# A Minibinder Interface on a DUF3277 Family Protein

The surface covered by the binder was a largely hydrophobic stretch of β-strands, bordered by helices and loops, on a DUF3277 family protein from Thermomonas carbonis. The 63-residue binder laid its first helix across these strands, with its second and third helices on the flanks. All structures and outcomes described here are computational predictions, and none has been checked by experiment.

Target sequence: MQNFYSQDKLRENMKKEGFETLAGDQAEFFLGGGSGTAWIIVTSGTRYVVSLRSDSVCSVFAQQADQKRTQSGFYDLVQSAPSPLIAKLASTTGLGPNTDETKTIAYTWSRPADASELLFVLTTSTSSKATAQAMASMSMVKKEG

Starting binder sequence: MSSKSEFIFFLLLVLVFAYSFKDSDNEEMKEILEKIMRQLKRALEEEDDEDKEELEEFMKRFE

Computed backbone of the complex, before any changes:
């Protein structure tokens, strides 16, 4: 199961395309205190970051994203899991903050017979002072039980 | 415009997801990724022509 989930190709493409890597202290926020690599992408007048942790958690960050539109788009994406994957709302405990300005939503996609599932997490902020207004992560995690 | 930012955010998320399984031998996962990419391309058609062309060129960098 885990053998088909690999981020080596993503890492290779980011290097091939020459996206700028963030330096260690600049990358720390985007790696959540973990180890890995973060790339900055500037397109259409704004900044995005793609980060890849050594534990295989991928994340995308965006500045200037609207919280409600981003939440709506995330729901549309994760609730439309293609058959045979089943989408389930997941607990956000330990996955991100839930405050007045910052909201975290999580979903899993899984096949009933698989030991692993995909975990998608979205954190959005309305604060213009936040480093990013949207962050989404994807990881392959083992099912409980 | 701000809707463009959300579109690019989700484009990057889907591309990161697609790259994670690009060379997988799991045919069901590849088919799922193709369906998701088609949905994203359909949403792209609603952008104006200049934005659409820029986004399509950006998408090619991840082929």
């Amino acid at each position: 199961m885990q053998n088909f989930y690999s981020q080596d190709k993503l890492r290779e493409n980011m290097k091939k395309e020459g996206f700028e890597t963030l330096a260690g202290d600049q990358a720390e926020f985007f790696l959540g205190g973990g180890s890995g690599t973060a790339w900055i992408i500037v397109t259409s007048g704004t900044r995005y970051v793609v980060s890849l942790r050594s534990d295989s958690v991928c994340s995308v960050f965006a500045q200037q994203a609207d919280q409600k539109r981003t939440q709506s788009g995330f729901y549309d994406l994760v609730q439309s899991a293609p058959s045979p994957l089943i989408a389930k709302l997941a607990s956000t405990t330990g996955l991100g903050p839930n405050t007045d300005e910052t909201k975290t939503i999580a979903y899993t996609w899984s096949r009933p017979a698989d030991a692993s599932e995909l975990l998608f997490v979205l954190t959005t902020s309305t604060s213009s002072k936040a480093t990013a207004q949207a962050m989404a992560s994807m990881s392959m995690v083992k099912k409980e039980g | 415009m701000s809707s463009k930012s959300e579109f690019i955010f989700f484009l990057l998320l889907v591309l990161v997801f697609a790259y994670s399984f690009k060379d997988s031998d799991n045919e069901e996962m590849k088919e799922i990724l193709e369906k998701i990419m088609r949905q994203l391309k359909r949403a792209l058609e609603e952008e104006d022509d200049e934005d659409k062309e820029e986004l399509e060129e950006f998408m090619k960098r991840f082929e």

Each variant was compared with the baseline, the best design up to that point. Changes always refer to binder residues.

## Helix 1 and its surroundings

Y19F removed the hydroxyl from a helix 1 tyrosine that lay against the target's K9, L10 and N13 and hydrogen-bonded to N13. Predicted binding was essentially unchanged. The phenylalanine still touched L10, and its backbone bonded to target S6, suggesting that the hydroxyl was dispensable. The starting design remained the baseline.

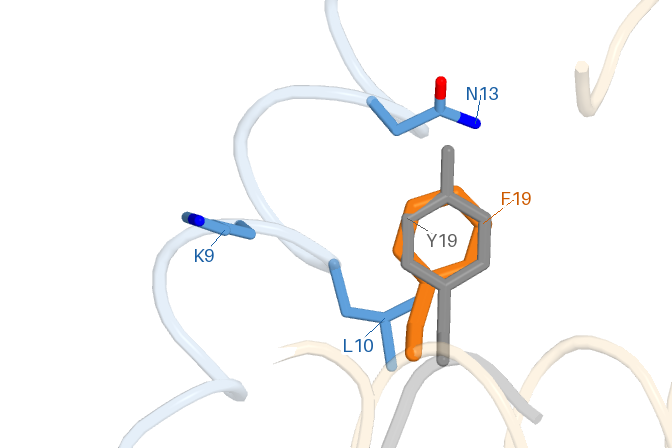
Y19F beside target K9, L10 and N13, with the old side chain gray, the new one orange and target residues blue. Throughout, dashed lines are the polar contacts of just the one model drawn; the text counts only contacts that most of the models share.

F21H altered a helix 1 ring that rested among the target's F4, Y5, L118 and M140. The change was predicted to weaken binding, and the variant could not be placed reliably. A polar imidazole may have suited these mostly nonpolar neighbors poorly.

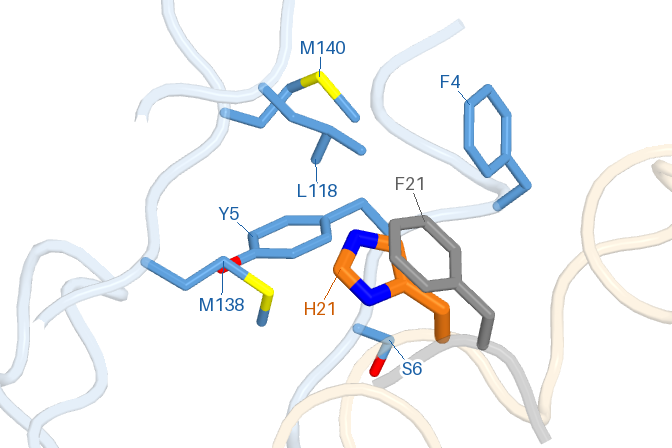
F21H laid onto the earlier design's pose, near target F4, Y5, L118 and M140.

In helix 2, M29L replaced a methionine that only grazed the target's F4 and L118. It was expected neither to help nor to hurt. Leucine made firmer contact with F4, but the binder's S2 lost a hydrogen bond to target R69, and the change was not kept.

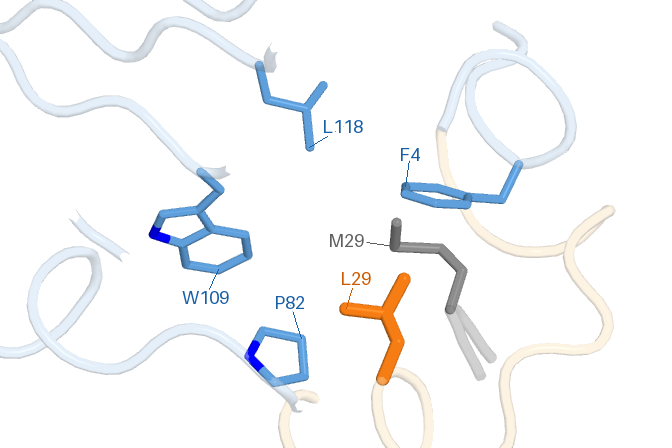
M29L with target F4, P82, W109 and L118.

E6Q neutralized a helix 1 glutamate that touched the target's R69 and T70, formed a salt bridge with R69 and bonded to the D66 backbone. Predicted binding was weaker. No dependable binding mode emerged, so the lost charge pairing was only a tentative explanation.

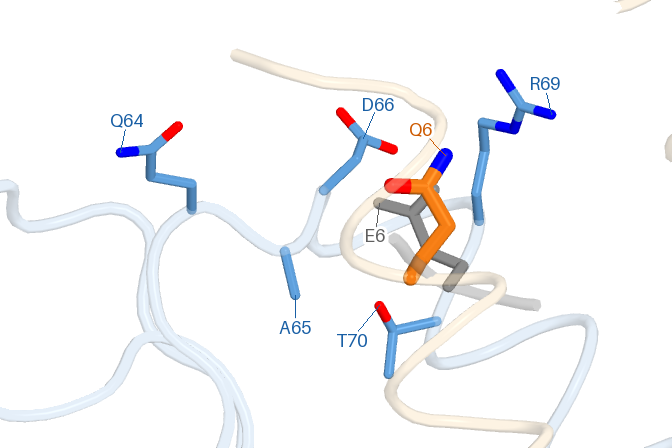
E6Q near target D66, R69 and T70.

E6H/F9Y/F62L changed that glutamate along with two phenylalanines. F9 in helix 1 sat among target strand residues including V60, L122 and A136, while F62 in helix 3 touched target F19. The combination was expected to hurt, and its placement was uncertain. Burying a hydroxyl at position 9 could have been costly, but no single change could be blamed.

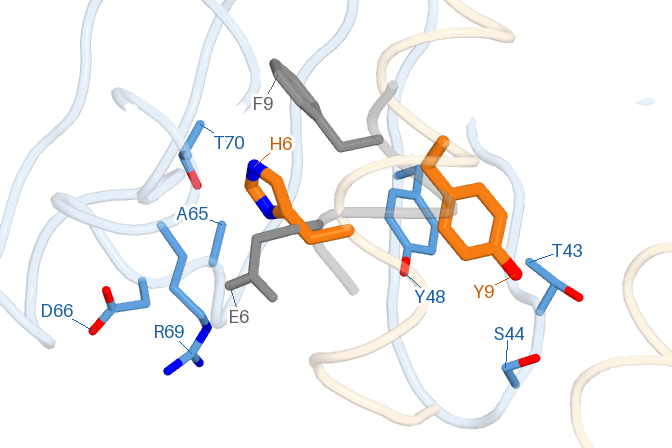
F9Y and E6H laid onto the earlier design's pose, near target Y48, D66, R69 and T70.

S3W/S5M/E28D enlarged two helix 1 serines, of which S3 brushed target R69 and S5 brushed target T46, Y48, Q63 and Q64. It also shortened the helix 2 glutamate paired with target R111. This variant was predicted to diminish binding and gave no trustworthy arrangement. Crowding and a shorter reach toward R111 were both possible causes.

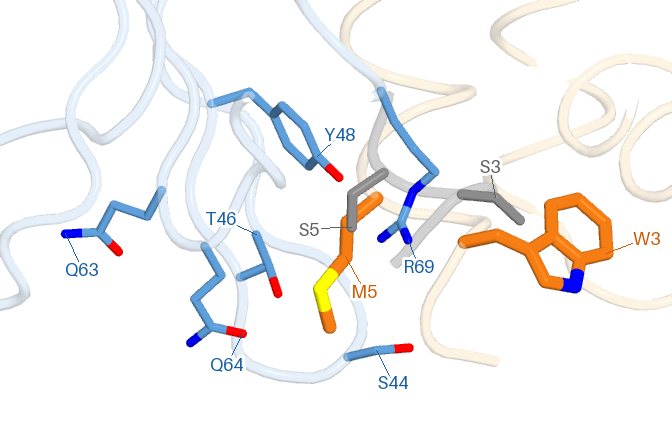
S5M and S3W near target T46, Y48, Q63, Q64 and R69.

## The helix 2 flank

Q39K substituted lysine for a helix 2 glutamine that had no consistent contact with the target. Predicted binding was much stronger. The lysine lay against target L77 and hydrogen-bonded to S80 and to the backbone of D76, L77 and S80. Backbone carbonyls exposed at the end of a helix are good partners for a positive amine, which probably explained the gain. The binder also moved, bringing its F10 against target L77 and its F9 against target Y48. This variant became the baseline.

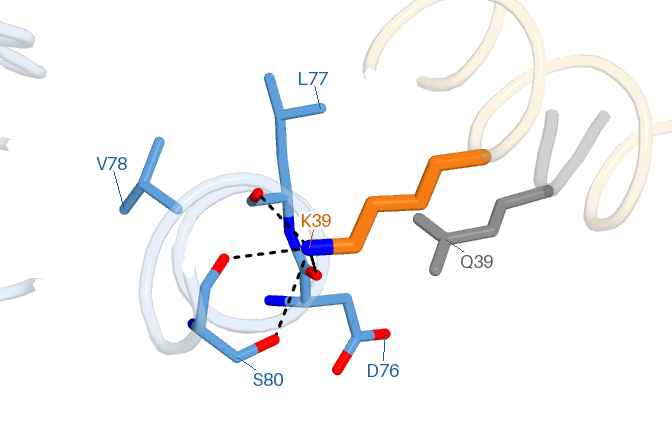
Q39K with target D76, L77, V78 and S80.

## The central face of helix 1

Y19Q exchanged the ring lying along the target's K9, L10 and N13 for a flexible amide. It was expected to hurt. Of those partners, glutamine retained only L10. Since phenylalanine had been tolerated, the ring's broad surface seemed to matter more than hydrogen-bonding ability.

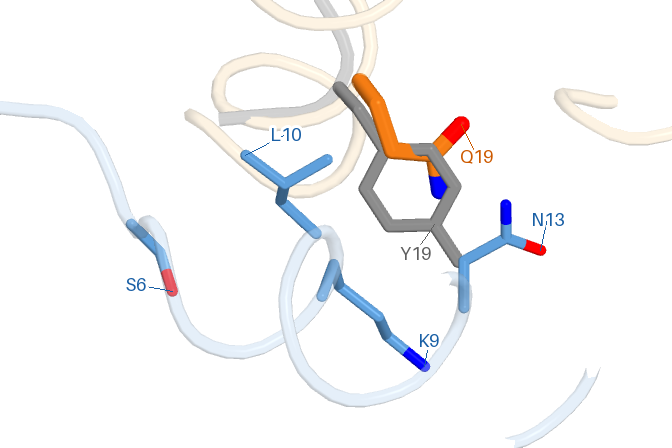
Y19Q beside target S6, K9, L10 and N13.

L12Y enlarged a leucine seated against the target's Y48, V50 and V60. The change was predicted to weaken binding sharply. Tyrosine touched I41 and Y48 but left both valines, and the binder was displaced, its F9 and F10 losing their recently acquired contacts. The site apparently could not accommodate so large a ring well.

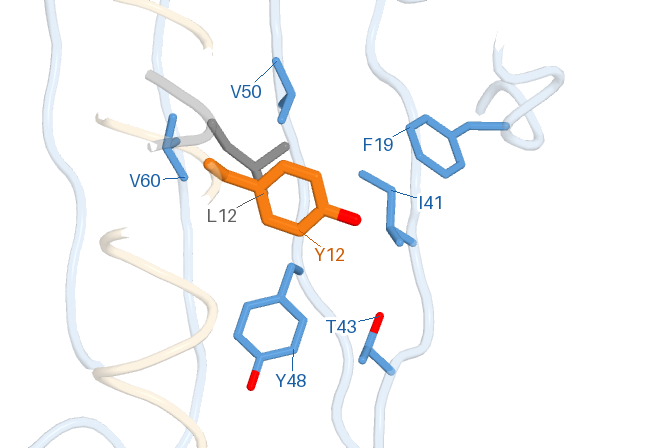
L12Y among target I41, Y48, V50 and V60.

F9M replaced the phenylalanine surrounded by the target's Y48, V60, F61, A62, L122, A134, M135 and A136. Predicted binding was weaker. Methionine kept part of this set but no longer reached F61, A62 or L122. A flexible chain, although hydrophobic, presumably filled the space less completely than a flat ring.

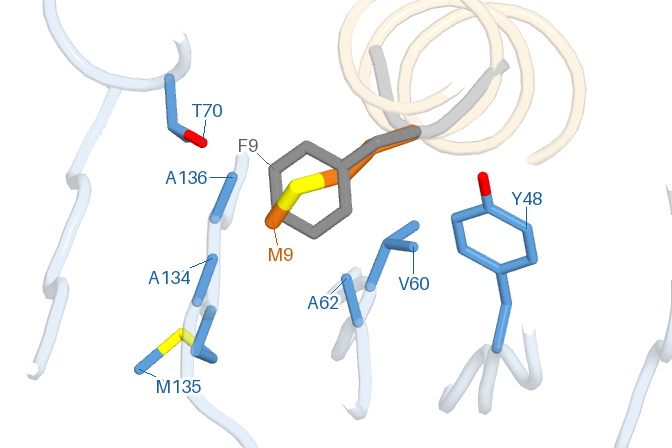
F9M among target Y48, V60, A62, A134, M135 and A136.

## The helix 3 flank

E54L put a hydrocarbon side chain in place of the glutamate that hydrogen-bonded to S44 in a target loop. It was expected to hurt considerably. Leucine could not make that bond and only skimmed target E17, while the binder's S5 and S20 also lost hydrogen bonds. The glutamate may have anchored this flank, though the contacts did not fully explain the size of the effect.

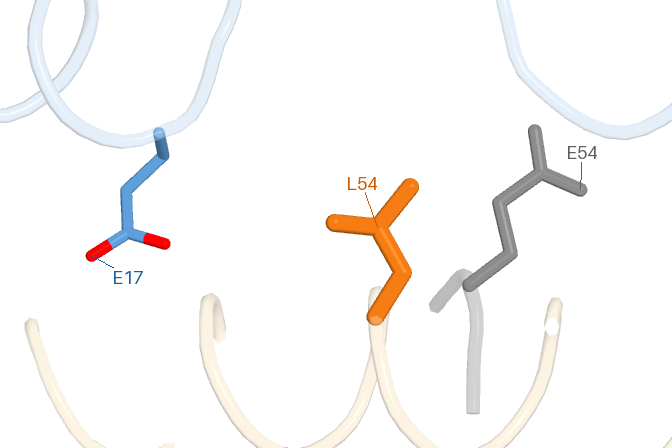
E54L near target E17, with the old binder laid onto the new pose.

F58Y added a hydroxyl to the ring resting on the target's I41 and T43. This was predicted to diminish binding. Tyrosine kept T43 but traded I41 for target F19, and the binder's L12 lost contact with target V60. The hydroxyl, which gained no hydrogen bond to the target, may have pushed the ring from its seat.

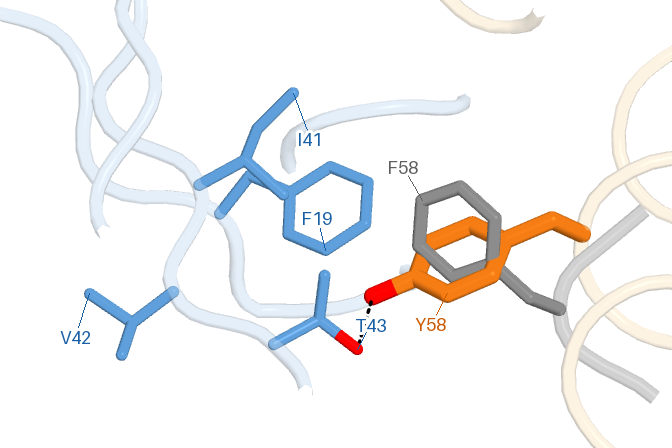
F58Y with target F19, I41, V42 and T43.

## The rim and core along helices 1 and 2

E6L/I8V/K35L combined changes in both helices. E6 had paired with target R69, I8 had touched target T43 and Y48, and K35 had lain against target P82 while bonding to the S83 backbone. Together the changes were predicted to strengthen binding. L6 contacted R69 and T70, V8 kept Y48, and L35 kept P82.

Nonpolar contact may have compensated for the lost polar bonds, although no change could be credited individually. The salt bridge was evidently dispensable in this setting, so charge alone was an incomplete account of E6Q. All three changes joined Q39K in the baseline.

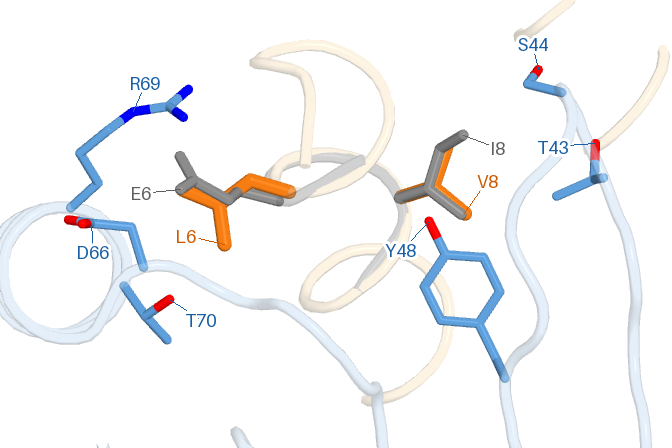
E6L and I8V near target T43, Y48, R69 and T70.

S5E/L12Y/V16A altered three helix 1 residues. S5 had bonded to target T46 and, through the backbone, to Y48; L12 had touched target I41, Y48, V50 and V60; and V16 had touched target V50 and C58. Predicted binding was far weaker. E5 preserved the serine's contacts, but A16 lost V50, and Y12 lost V60 despite gaining a hydrogen bond to T43. The tyrosine was the likeliest cause, given its earlier effect.

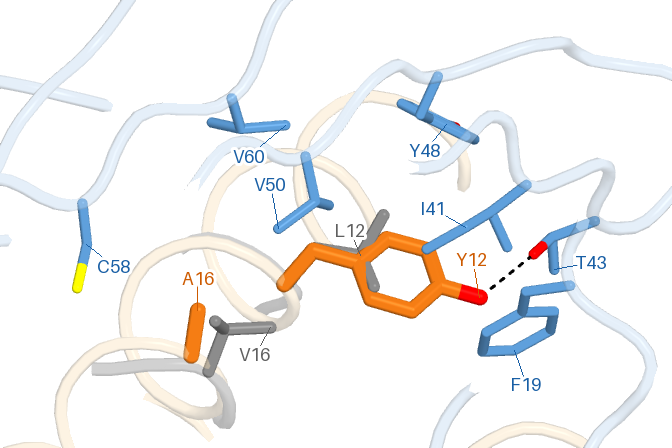
L12Y and V16A among target I41, T43, Y48, V50, C58 and V60.

S5E/V8I/S20A changed the serine bonded to target T46, the valine against target Y48, and a serine that touched target L52 and made a backbone bond to target N3. The set was expected to hurt. E5 again kept the existing contacts and I8 regained T43, whereas A20 lost the N3 bond and only brushed target S6 and L52. Loosening at this end of helix 1 was plausible, but the changes were not separated.

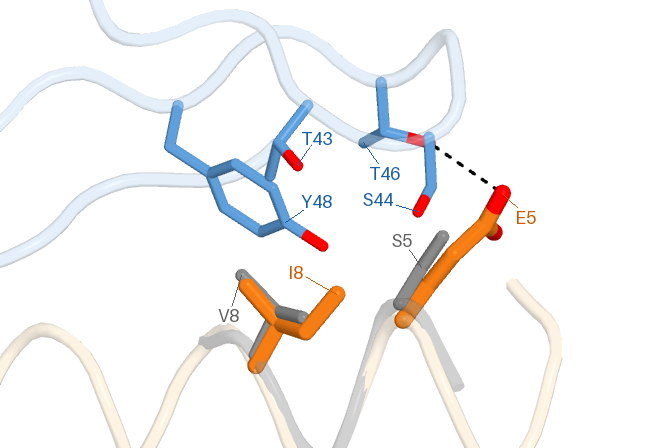
S5E and V8I with target T43, S44, T46 and Y48.

L12Y was then made alone in the current baseline, where the leucine touched the target's I41, Y48, V50 and V60. It was predicted to diminish binding greatly. The ring reached target F19 but again lacked V60, and the binder's F9 lost target L122. Tyrosine was thus sufficient for a large predicted loss, probably because its bulk disturbed the neighboring core.

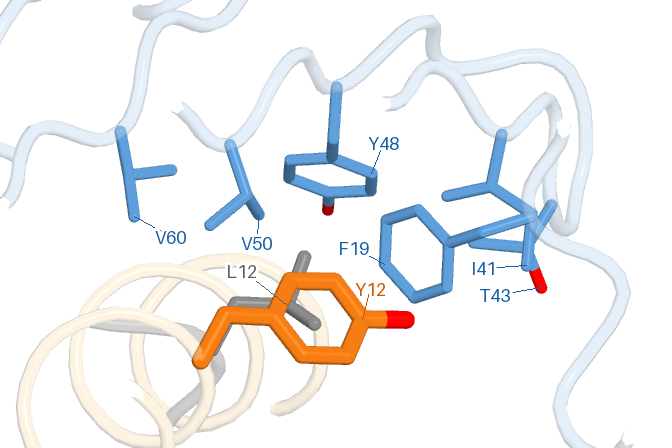
L12Y among target F19, I41, Y48, V50 and V60.

## The interface as a whole

The best design carried E6L/I8V/K35L/Q39K. Its predicted binding was far stronger than that of the starting design, and its interface was modelled with confidence.

Final binder sequence: MSSKSLFVFFLLLVLVFAYSFKDSDNEEMKEILELIMRKLKRALEEEDDEDKEELEEFMKRFE

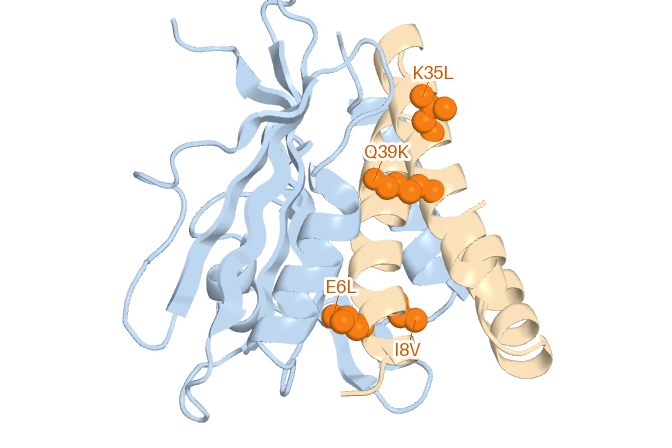
The final complex, with the target pale blue, the binder pale orange and side chains that differ from the start as orange spheres.

The predictions favored a closely fitted hydrophobic core on binder helix 1, with phenylalanine at position 9 against target V60, L122 and A136, and leucine at 12 against target V50 and V60. The binder's F10, L13, V16 and F17 extended this surface but were never varied alone. Around the core, the preferred residues were an aromatic ring at 19 and phenylalanine at 21 and 58.

On the flanks, the predictions favored lysine at binder position 39, facing the target backbone at D76, L77 and S80, and glutamate at 54, facing target S44. Leucine at 6 and 35 and valine at 8 were supported as a group. The single changes to avoid were tyrosine at 12 and leucine at 54 above all, followed by glutamine at 6 or 19, methionine at 9, histidine at 21 and tyrosine at 58.